# Side-chain changes in a nanobody against an SCP domain-containing protein

The target is an SCP domain-containing protein, or possibly one domain of it.

Target sequence: MNAERGKAGCQALTLNPTLTKAAQAHSEDMAAHQNMSHTGSDGSSPGDRITRAGYTWSSYGENVAYGYGTAEQVMAAWMSSPGHRANILNCGFQEIGVGLAQPGSYWTQDFGTAR

Starting nanobody (VHH) binder, numbered sequentially along the chain rather than by an antibody scheme: EVQLVESGGGLVQAGESLRLSCAASGSTSSIFIMGWYRQPPGKQREGVAAISLFDLTSYAESVKGRFAISKANAKNTVYLQMNSLRPEDTAVYYCKVETSRRDYWGQGTQVTVSS

Structure prediction before any mutation:
């Protein structure tokens, strides 16, 4: 991930435990309902979930996927998708949380810039 | 189920280095974050460093620039290189892994830094 951002001239993203809490909870929600979506089963947006986890953001982004067995596979898929790649290469983001849940291998990346 | 075996703790003098290892076995394909926590004498357990499947890292402020977390995916092993050790780094160090089902903790390894 940070190698790709370096090629674009962005600073490295830092793993954030608050964003990871939000990302993991969303992965678990998607796996429990077998439904890949940016909208939580309770109607929440990514911004809502990040705020509830305790992250005070000025900006955020989210990538989701399912069915990839490895981090390498899901990264390749996200980098091949213009919308997902735009989040990964957004130099304005500073921090990231990650989640993975079973069954179905539901992945979440939650990107953030703190206020 | 995941089993964790920590090693590398011991008694050292201030300014010296130690390398902790934590080898994971069992159902390791679900691990998405590996990390280190520590509990200083008479204090609460605190986070030290973490690394994700995407090689994203985080560090406690007190250890930035001195400690480095890394992993060997083929061995399902996380390492903590601890340089320039100080007496205040004295603690029981615990390995933690986060999986898609639950978190797992190691038994802890004692690190003692004498002045």
């Amino acid at each position: 991930m940070n190698a790709e951002r370096g090629k674009a001239g962005c600073q490295a993203l830092t793993l954030n435990p608050t964003l990871t809490k939000a990302a993991q909870a969303h992965s678990e929600d998607m796996a429990a309902h077998q439904n890949m979506s940016h909208t939580g089963s309770d109607g929440s947006s990514p911004g809502d979930r990040i705020t509830r986890a305790g992250y005070t953001w000025s900006s955020y982004g989210e990538n989701v996927a399912y069915g990839y067995g490895t981090a390498e596979q899901v990264m390749a898929a996200w980098m091949s998708s213009p919308g997902h790649r735009a989040n990964i290469l957004n130099c304005g983001f500073q921090e990231i949380g990650v989640g993975l849940a079973q069954p179905g291998s539901y992945w979440t990346q939650d990107f953030g810039t703190a206020r | 189920e995941v089993q964790l075996v920590e090693s590398g703790g011991g008694l050292v003098q201030a300014g010296e280095s130690l390398r902790l290892s934590c080898a994971a076995s069992g159902s390791t394909s679900s691990i998405f974050i590996m990390g280190w926590y520590r509990q200083p004498p008479g204090k609460q357990r605190e986070g030290v460093a973490a690394i994700s499947l995407f090689d994203l890292t985080s560090y406690a402020e007190s250890v930035k620039g001195r400690f480095a977390i890394s992993k060997a995916n083929a061995k399902n092993t996380v390492y903590l290189q601890m340089n320039s050790l100080r007496p205040e780094d004295t603690a029981v160090y615990y390995c933690k892994v986060e999986t898609s089902r639950r978190d797992y903790w190691g038994q802890g390894t004692q690190v003692t830094v004498s002045s």

All structures and effects described here are predictions from a structural model, unverified by measurement.

Design 1. With S58D in CDR2 and S100N in CDR3 installed, the nanobody is predicted to be an inferior binder. D58 rests against target L15 as the serine does, while position 100 moves from target A101 to E28. In CDR1, binder F32 and I33 both lose target V98, and F32 also loses G99. This loosened packing may explain the decline, though neither change can be blamed separately. The starting sequence remains the running best.

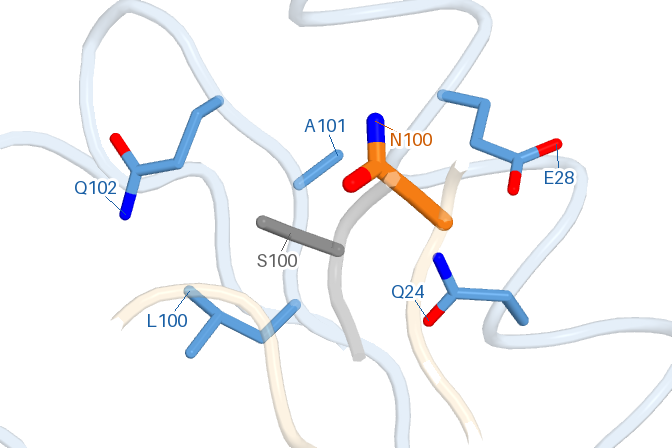
S100N beside target Q24, E28, L100, A101 and Q102, with the old side chain gray, the new one orange and target residues blue, as in all the close-ups. The close-ups each come from a single predicted structure, whose polar contacts are dashed; a bond that most other predictions lack is treated as absent in the text.

Design 2. In simulations of the complex, the T57P and S58G variant is predicted to bind about as favorably as the running best. The backbone hydrogen bond from binder position 57 to target L15 survives the proline. G58 only grazes L15, and binder L56 loses it, while binder S100 gains target L100. These CDR2 side chains seem to matter little, and neither change is kept.

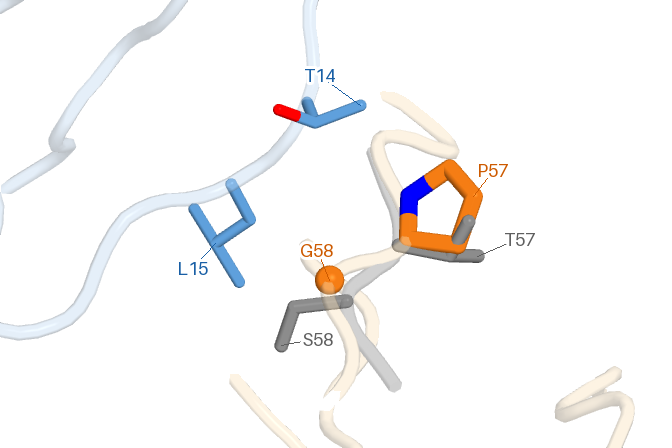
T57P and S58G beside target T14 and L15.

Design 3. The L53I variant shows improved predicted binding. In CDR2, the leucine lies against target W107, and the isoleucine holds that contact while also reaching A71. Both are hydrophobic and equal in size, so the gain probably comes from shape: isoleucine branches closer to the backbone. L53I is carried forward.

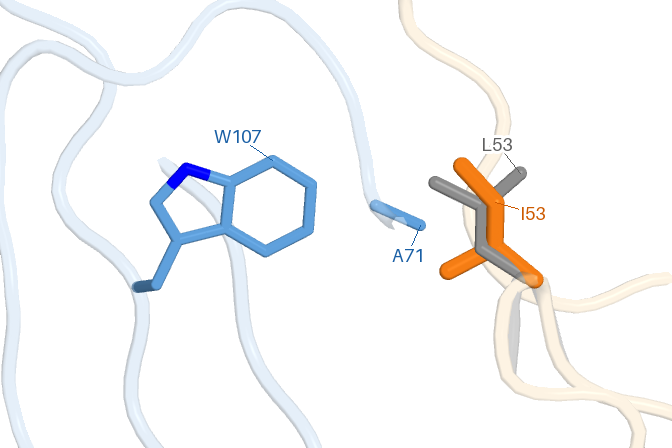
L53I beside target A71 and W107.

Design 4. When S100D is applied, binding is expected to weaken greatly. The aspartate keeps the serine's contacts with target L100 and A101, and it packs against and hydrogen-bonds to Q102. Elsewhere, binder L56 gains target L13 and binder I33 loses T20. The contacts do not account for so large a loss, and they show that an added hydrogen bond guarantees nothing. The change is dropped.

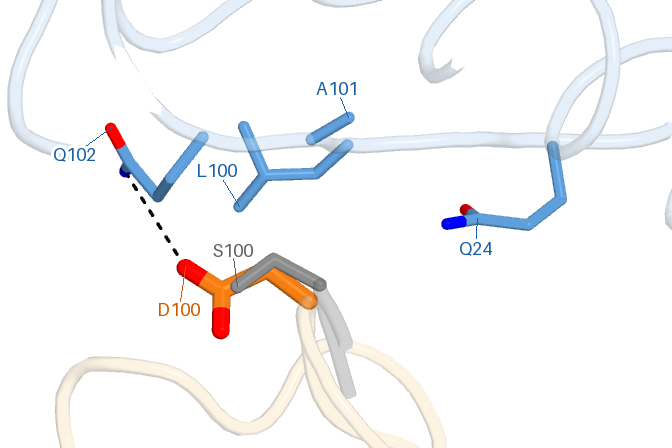
S100D beside target Q24, L100, A101 and Q102.

Design 5. With L56V installed, the model predicts a superior binder. The CDR2 leucine touches target M1, L15 and I96, and the valine adds L13 and T14. A shorter, branched side chain may settle more closely into this largely hydrophobic patch. L56V joins L53I in the running best.

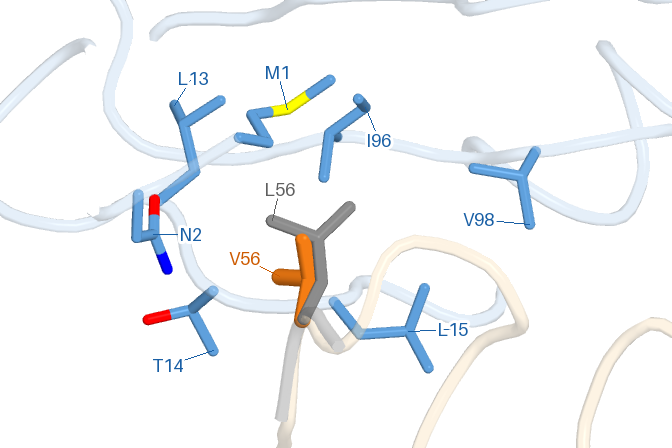
L56V among target M1, N2, L13, T14, L15, I96 and V98.

Design 6. In the modelled complex, the F54W and S100Y variant is predicted to bind far less favorably than the running best. Binder F54, in CDR2, occupies a hydrophobic pocket formed by target A71, V74, M75, W78, V98 and W107. Tryptophan keeps these neighbors and adds Q109 and a hydrogen bond to the A71 backbone. Y100 lies against target Q102, which the serine only brushes. Either larger ring could be crowding the interface, but their effects cannot be separated. Both are dropped.

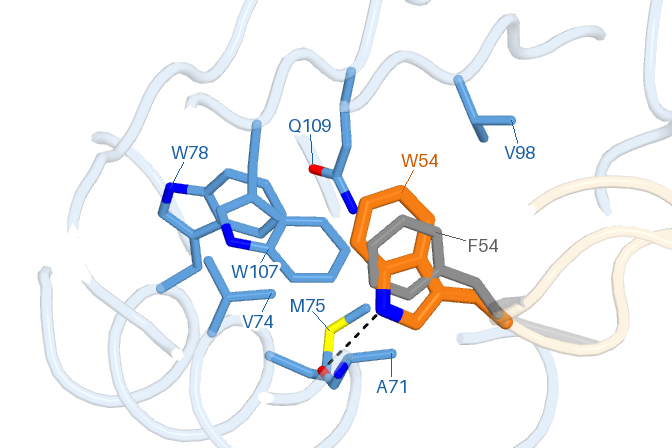
F54W among target A71, V74, M75, W78, V98, W107 and Q109.

Design 7. The F32E variant shows sharply reduced predicted binding. The CDR1 phenylalanine covers target Q24, V98 and G99. With glutamate, the model cannot place the binder reliably, so no new contacts can be described. Replacing a broad ring with a charge presumably removes packing that helps position the nanobody. F32 stays.

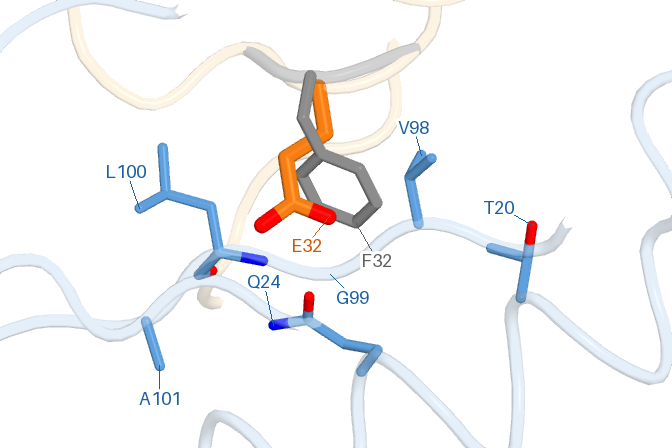
F32E, with the variant laid onto the earlier design's pose, beside target T20, Q24, V98, G99, L100 and A101.

Design 8. When I33E is applied, binding is expected to become much weaker. The CDR1 isoleucine spans target L15, T20 and V98, whereas glutamate retains only L15. A carboxylate is costly to remove from water, and this mostly nonpolar surface probably offers little in return. I33 stays.

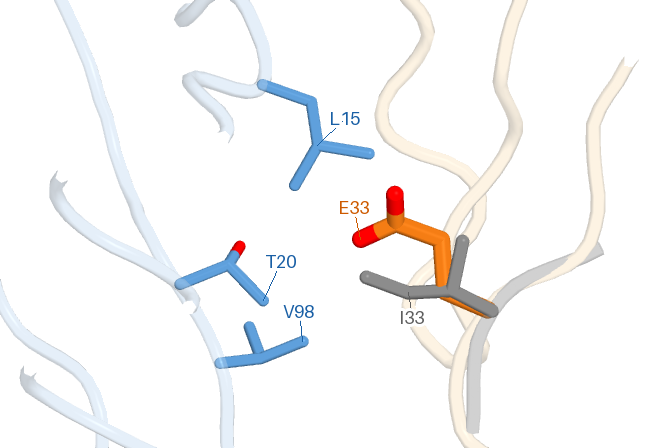
I33E beside target L15, T20 and V98.

Design 9. With S52A installed, the nanobody is predicted to be a better binder. Both residues sit in CDR2 against target L15, a neighbor that may prefer a methyl group to a hydroxyl. The surrounding contacts also shift. Binder I53 gains target V98, binder F54 gains Q109, and framework N73 forms a hydrogen bond to target E72. Meanwhile, binder F32 loses V98 and binder I33 loses L15 and T20. The interface appears to lean further on CDR2, and S52A is carried forward.

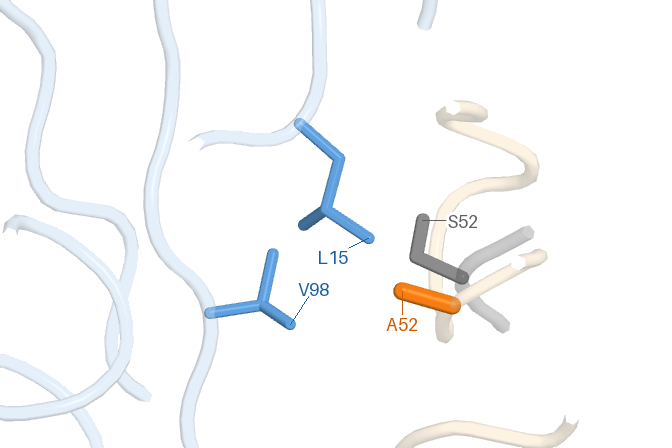
S52A beside target L15 and V98.

Design 10. In simulations, the F32Y and S100D variant is predicted to bind more favorably than the running best. Y32 lies against target T20 and Q24, as F32 does by this stage. D100 keeps the serine's contacts with target E28 and A101 and adds a hydrogen bond to the Q102 backbone. The backbone of binder S29 now bonds to Q102 too, and binder I33 regains target L15. S100D alone fares very poorly in design 4, so its effect may depend on Y32 or on the intervening changes at 52 and 56. Neither change earns the credit alone, and both are kept.

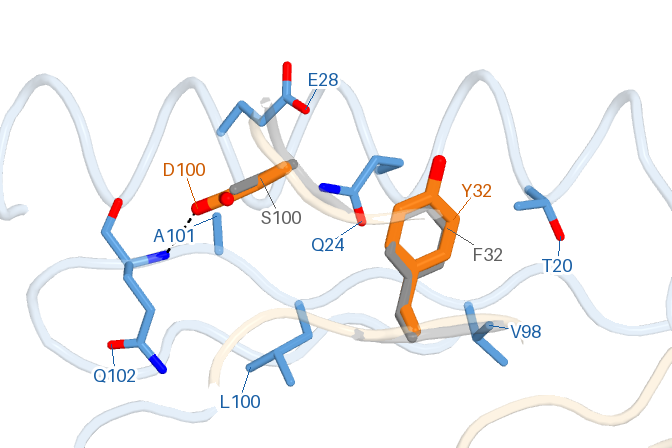
F32Y and S100D beside target T20, Q24, E28, V98, L100, A101 and Q102.

Design 11. The I53T variant shows greatly reduced predicted binding. The isoleucine sits against target V98 and W107, but threonine holds only W107, and binder I33 loses target L15. Threonine branches like isoleucine but is smaller and polar, which suggests that this site also needs nonpolar bulk. I53 stays.

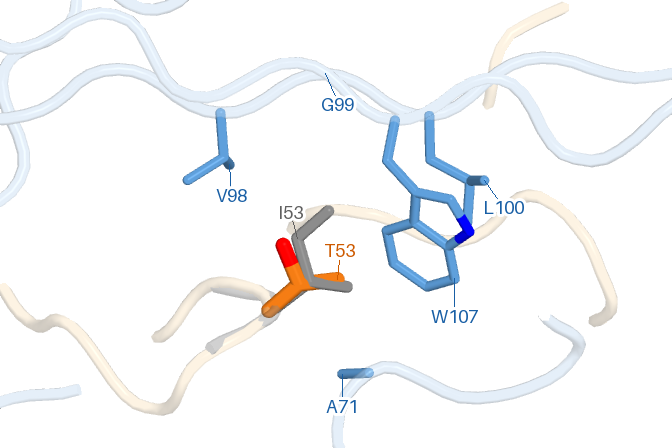
I53T beside target A71, V98, G99, L100 and W107.

Design 12. When D100F is applied, binding is expected to weaken. The ring touches target A101 and Q102 but gives up the aspartate's E28 contact and its hydrogen bond to the Q102 backbone. Binder S29 loses its bond to Q102, binder Y32 loses T20, and binder I33 loses L15. A bulky group here may disturb the seating of CDR1. D100 stays.

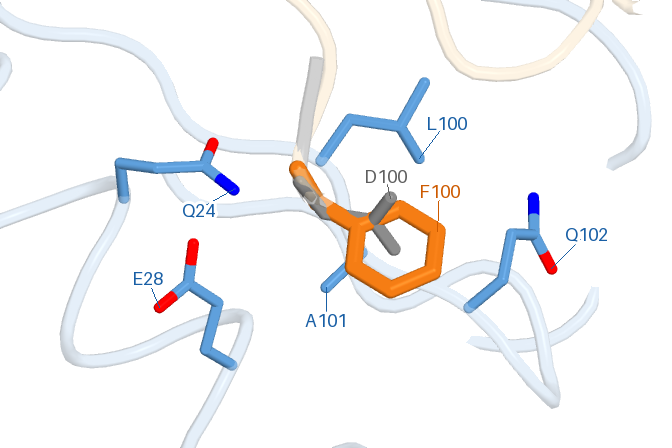
D100F beside target Q24, E28, L100, A101 and Q102.

Design 13. With I31L and V56A installed, the model predicts a far inferior binder. Position 31, in CDR1, hardly reaches target L100 with either side chain. A56 keeps target L15 but loses the valine's contacts with M1 and I96, and binder Y32 loses T20. An underfilled patch at 56 is a plausible cause, although a contribution from I31L cannot be excluded. Both are dropped.

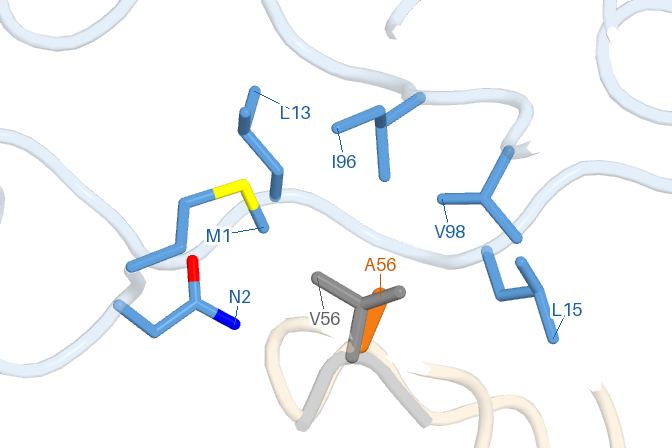
V56A among target M1, N2, L13, L15, I96 and V98.

Design 14. In the modelled complex, the S30Y variant is predicted to bind less favorably than the running best. The CDR1 serine only skims target L100 and Q102. Tyrosine reaches T70, L100 and W107 and hydrogen-bonds to the A71 backbone. However, binder S29 loses its bond to target Q102, and binder Y32 loses T20. The new contacts seem to come at the expense of the loop's existing fit, so S30 stays.

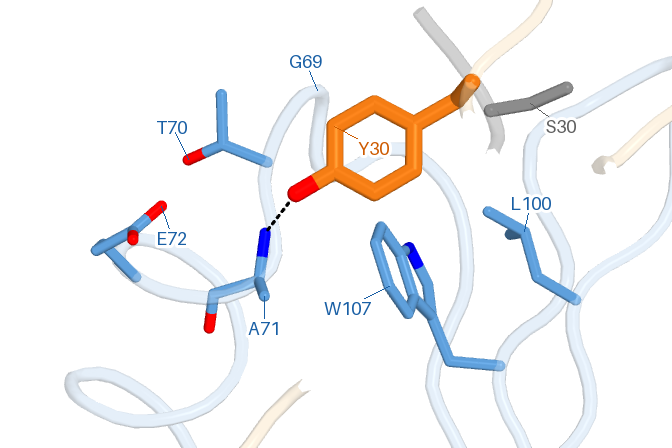
S30Y, with the old binder laid onto the new pose, beside target G69, T70, A71, E72, L100 and W107.

Design 15. The I53F variant shows reduced predicted binding. Phenylalanine keeps target W107 and trades V98 for A71 and L100. Binder I33 shifts from target L15 to T20, and binder V56 loses M1. Since leucine, threonine and phenylalanine all do worse than isoleucine, the site appears to select for size and shape as well as hydrophobicity. I53 stays.

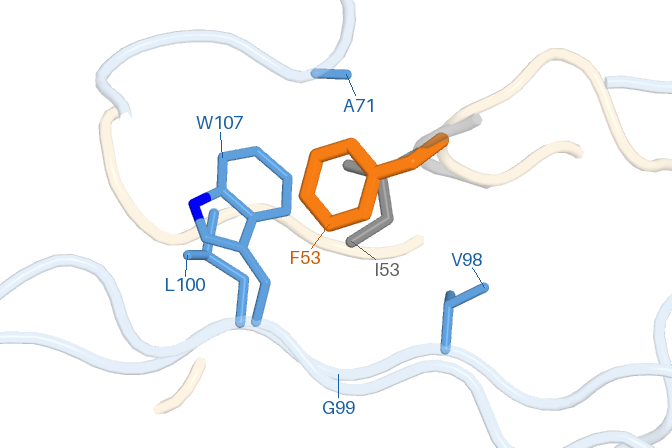
I53F beside target A71, V98, G99, L100 and W107.

Design 16. When F54L is applied, the model expects weaker binding. Leucine retains most of the phenylalanine's pocket contacts but falls short of target V74. Binder A52 takes over the V98 contact from binder I53, and binder I33 moves from target L15 to T20. The smaller side chain probably fills the pocket less completely, and F54 stays.

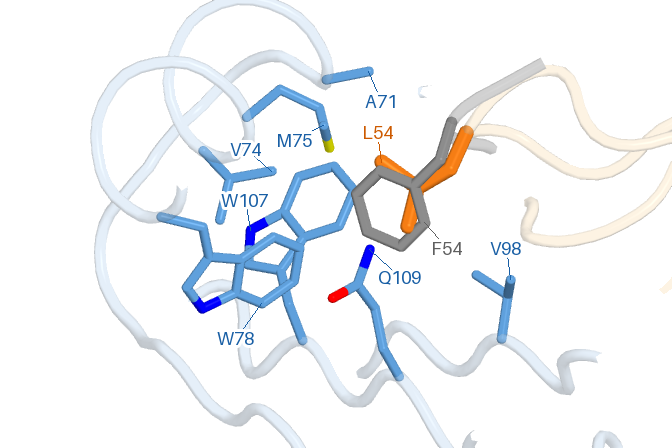
F54L among target A71, V74, M75, W78, V98, W107 and Q109.

Design 17. With S29A installed, the nanobody is predicted to be a roughly equivalent binder. The hydrogen bond from this CDR1 position to target Q102 uses the binder's backbone, so it persists without the hydroxyl. Alanine also packs against Q102, with no clear benefit, and the change is not kept.

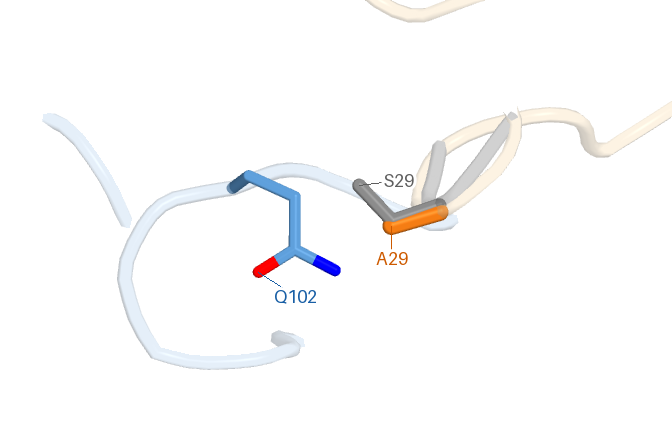
S29A beside target Q102.

The overall best is design 10, which carries F32Y, S52A, L53I, L56V and S100D. It is predicted to bind far better than the starting nanobody, and the model is confident in its interface.

Final sequence: EVQLVESGGGLVQAGESLRLSCAASGSTSSIYIMGWYRQPPGKQREGVAAIAIFDVTSYAESVKGRFAISKANAKNTVYLQMNSLRPEDTAVYYCKVETDRRDYWGQGTQVTVSS

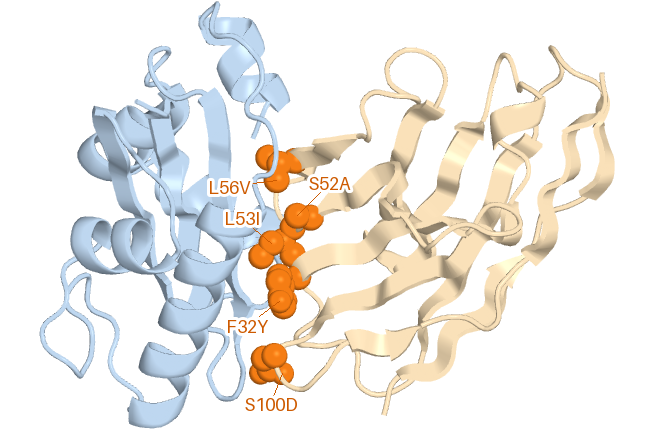
The whole final complex, with the target pale blue, the binder pale orange and the side chains that differ from the start as orange spheres.

The predictions favor a binder built around a closely fitted hydrophobic CDR2. Phenylalanine at 54 fills the pocket lined by target A71, V74, M75, W78, V98 and W107, and isoleucine at 53 fits against V98 and W107. Alanine at 52 suits target L15, while valine at 56 suits M1, L15 and I96. In CDR1, the model favors an aromatic ring at 32 over target T20 and Q24, and a nonpolar side chain at 33 beside L15.

Around this core, binder positions 29 and 57 form backbone hydrogen bonds to target Q102 and L15 and tolerate the side chains tried, while framework N73 bonds to target E72. Aspartate at 100, bonded to the Q102 backbone, is favored only alongside the other retained changes. The predictions argue against glutamate at 32 or 33, a polar or aromatic residue at 53, a smaller side chain at 54, and bulky rings at 30 or 100. They also warn against shrinking 56 to alanine or enlarging 54 to tryptophan, though each of those is tested only with a second change.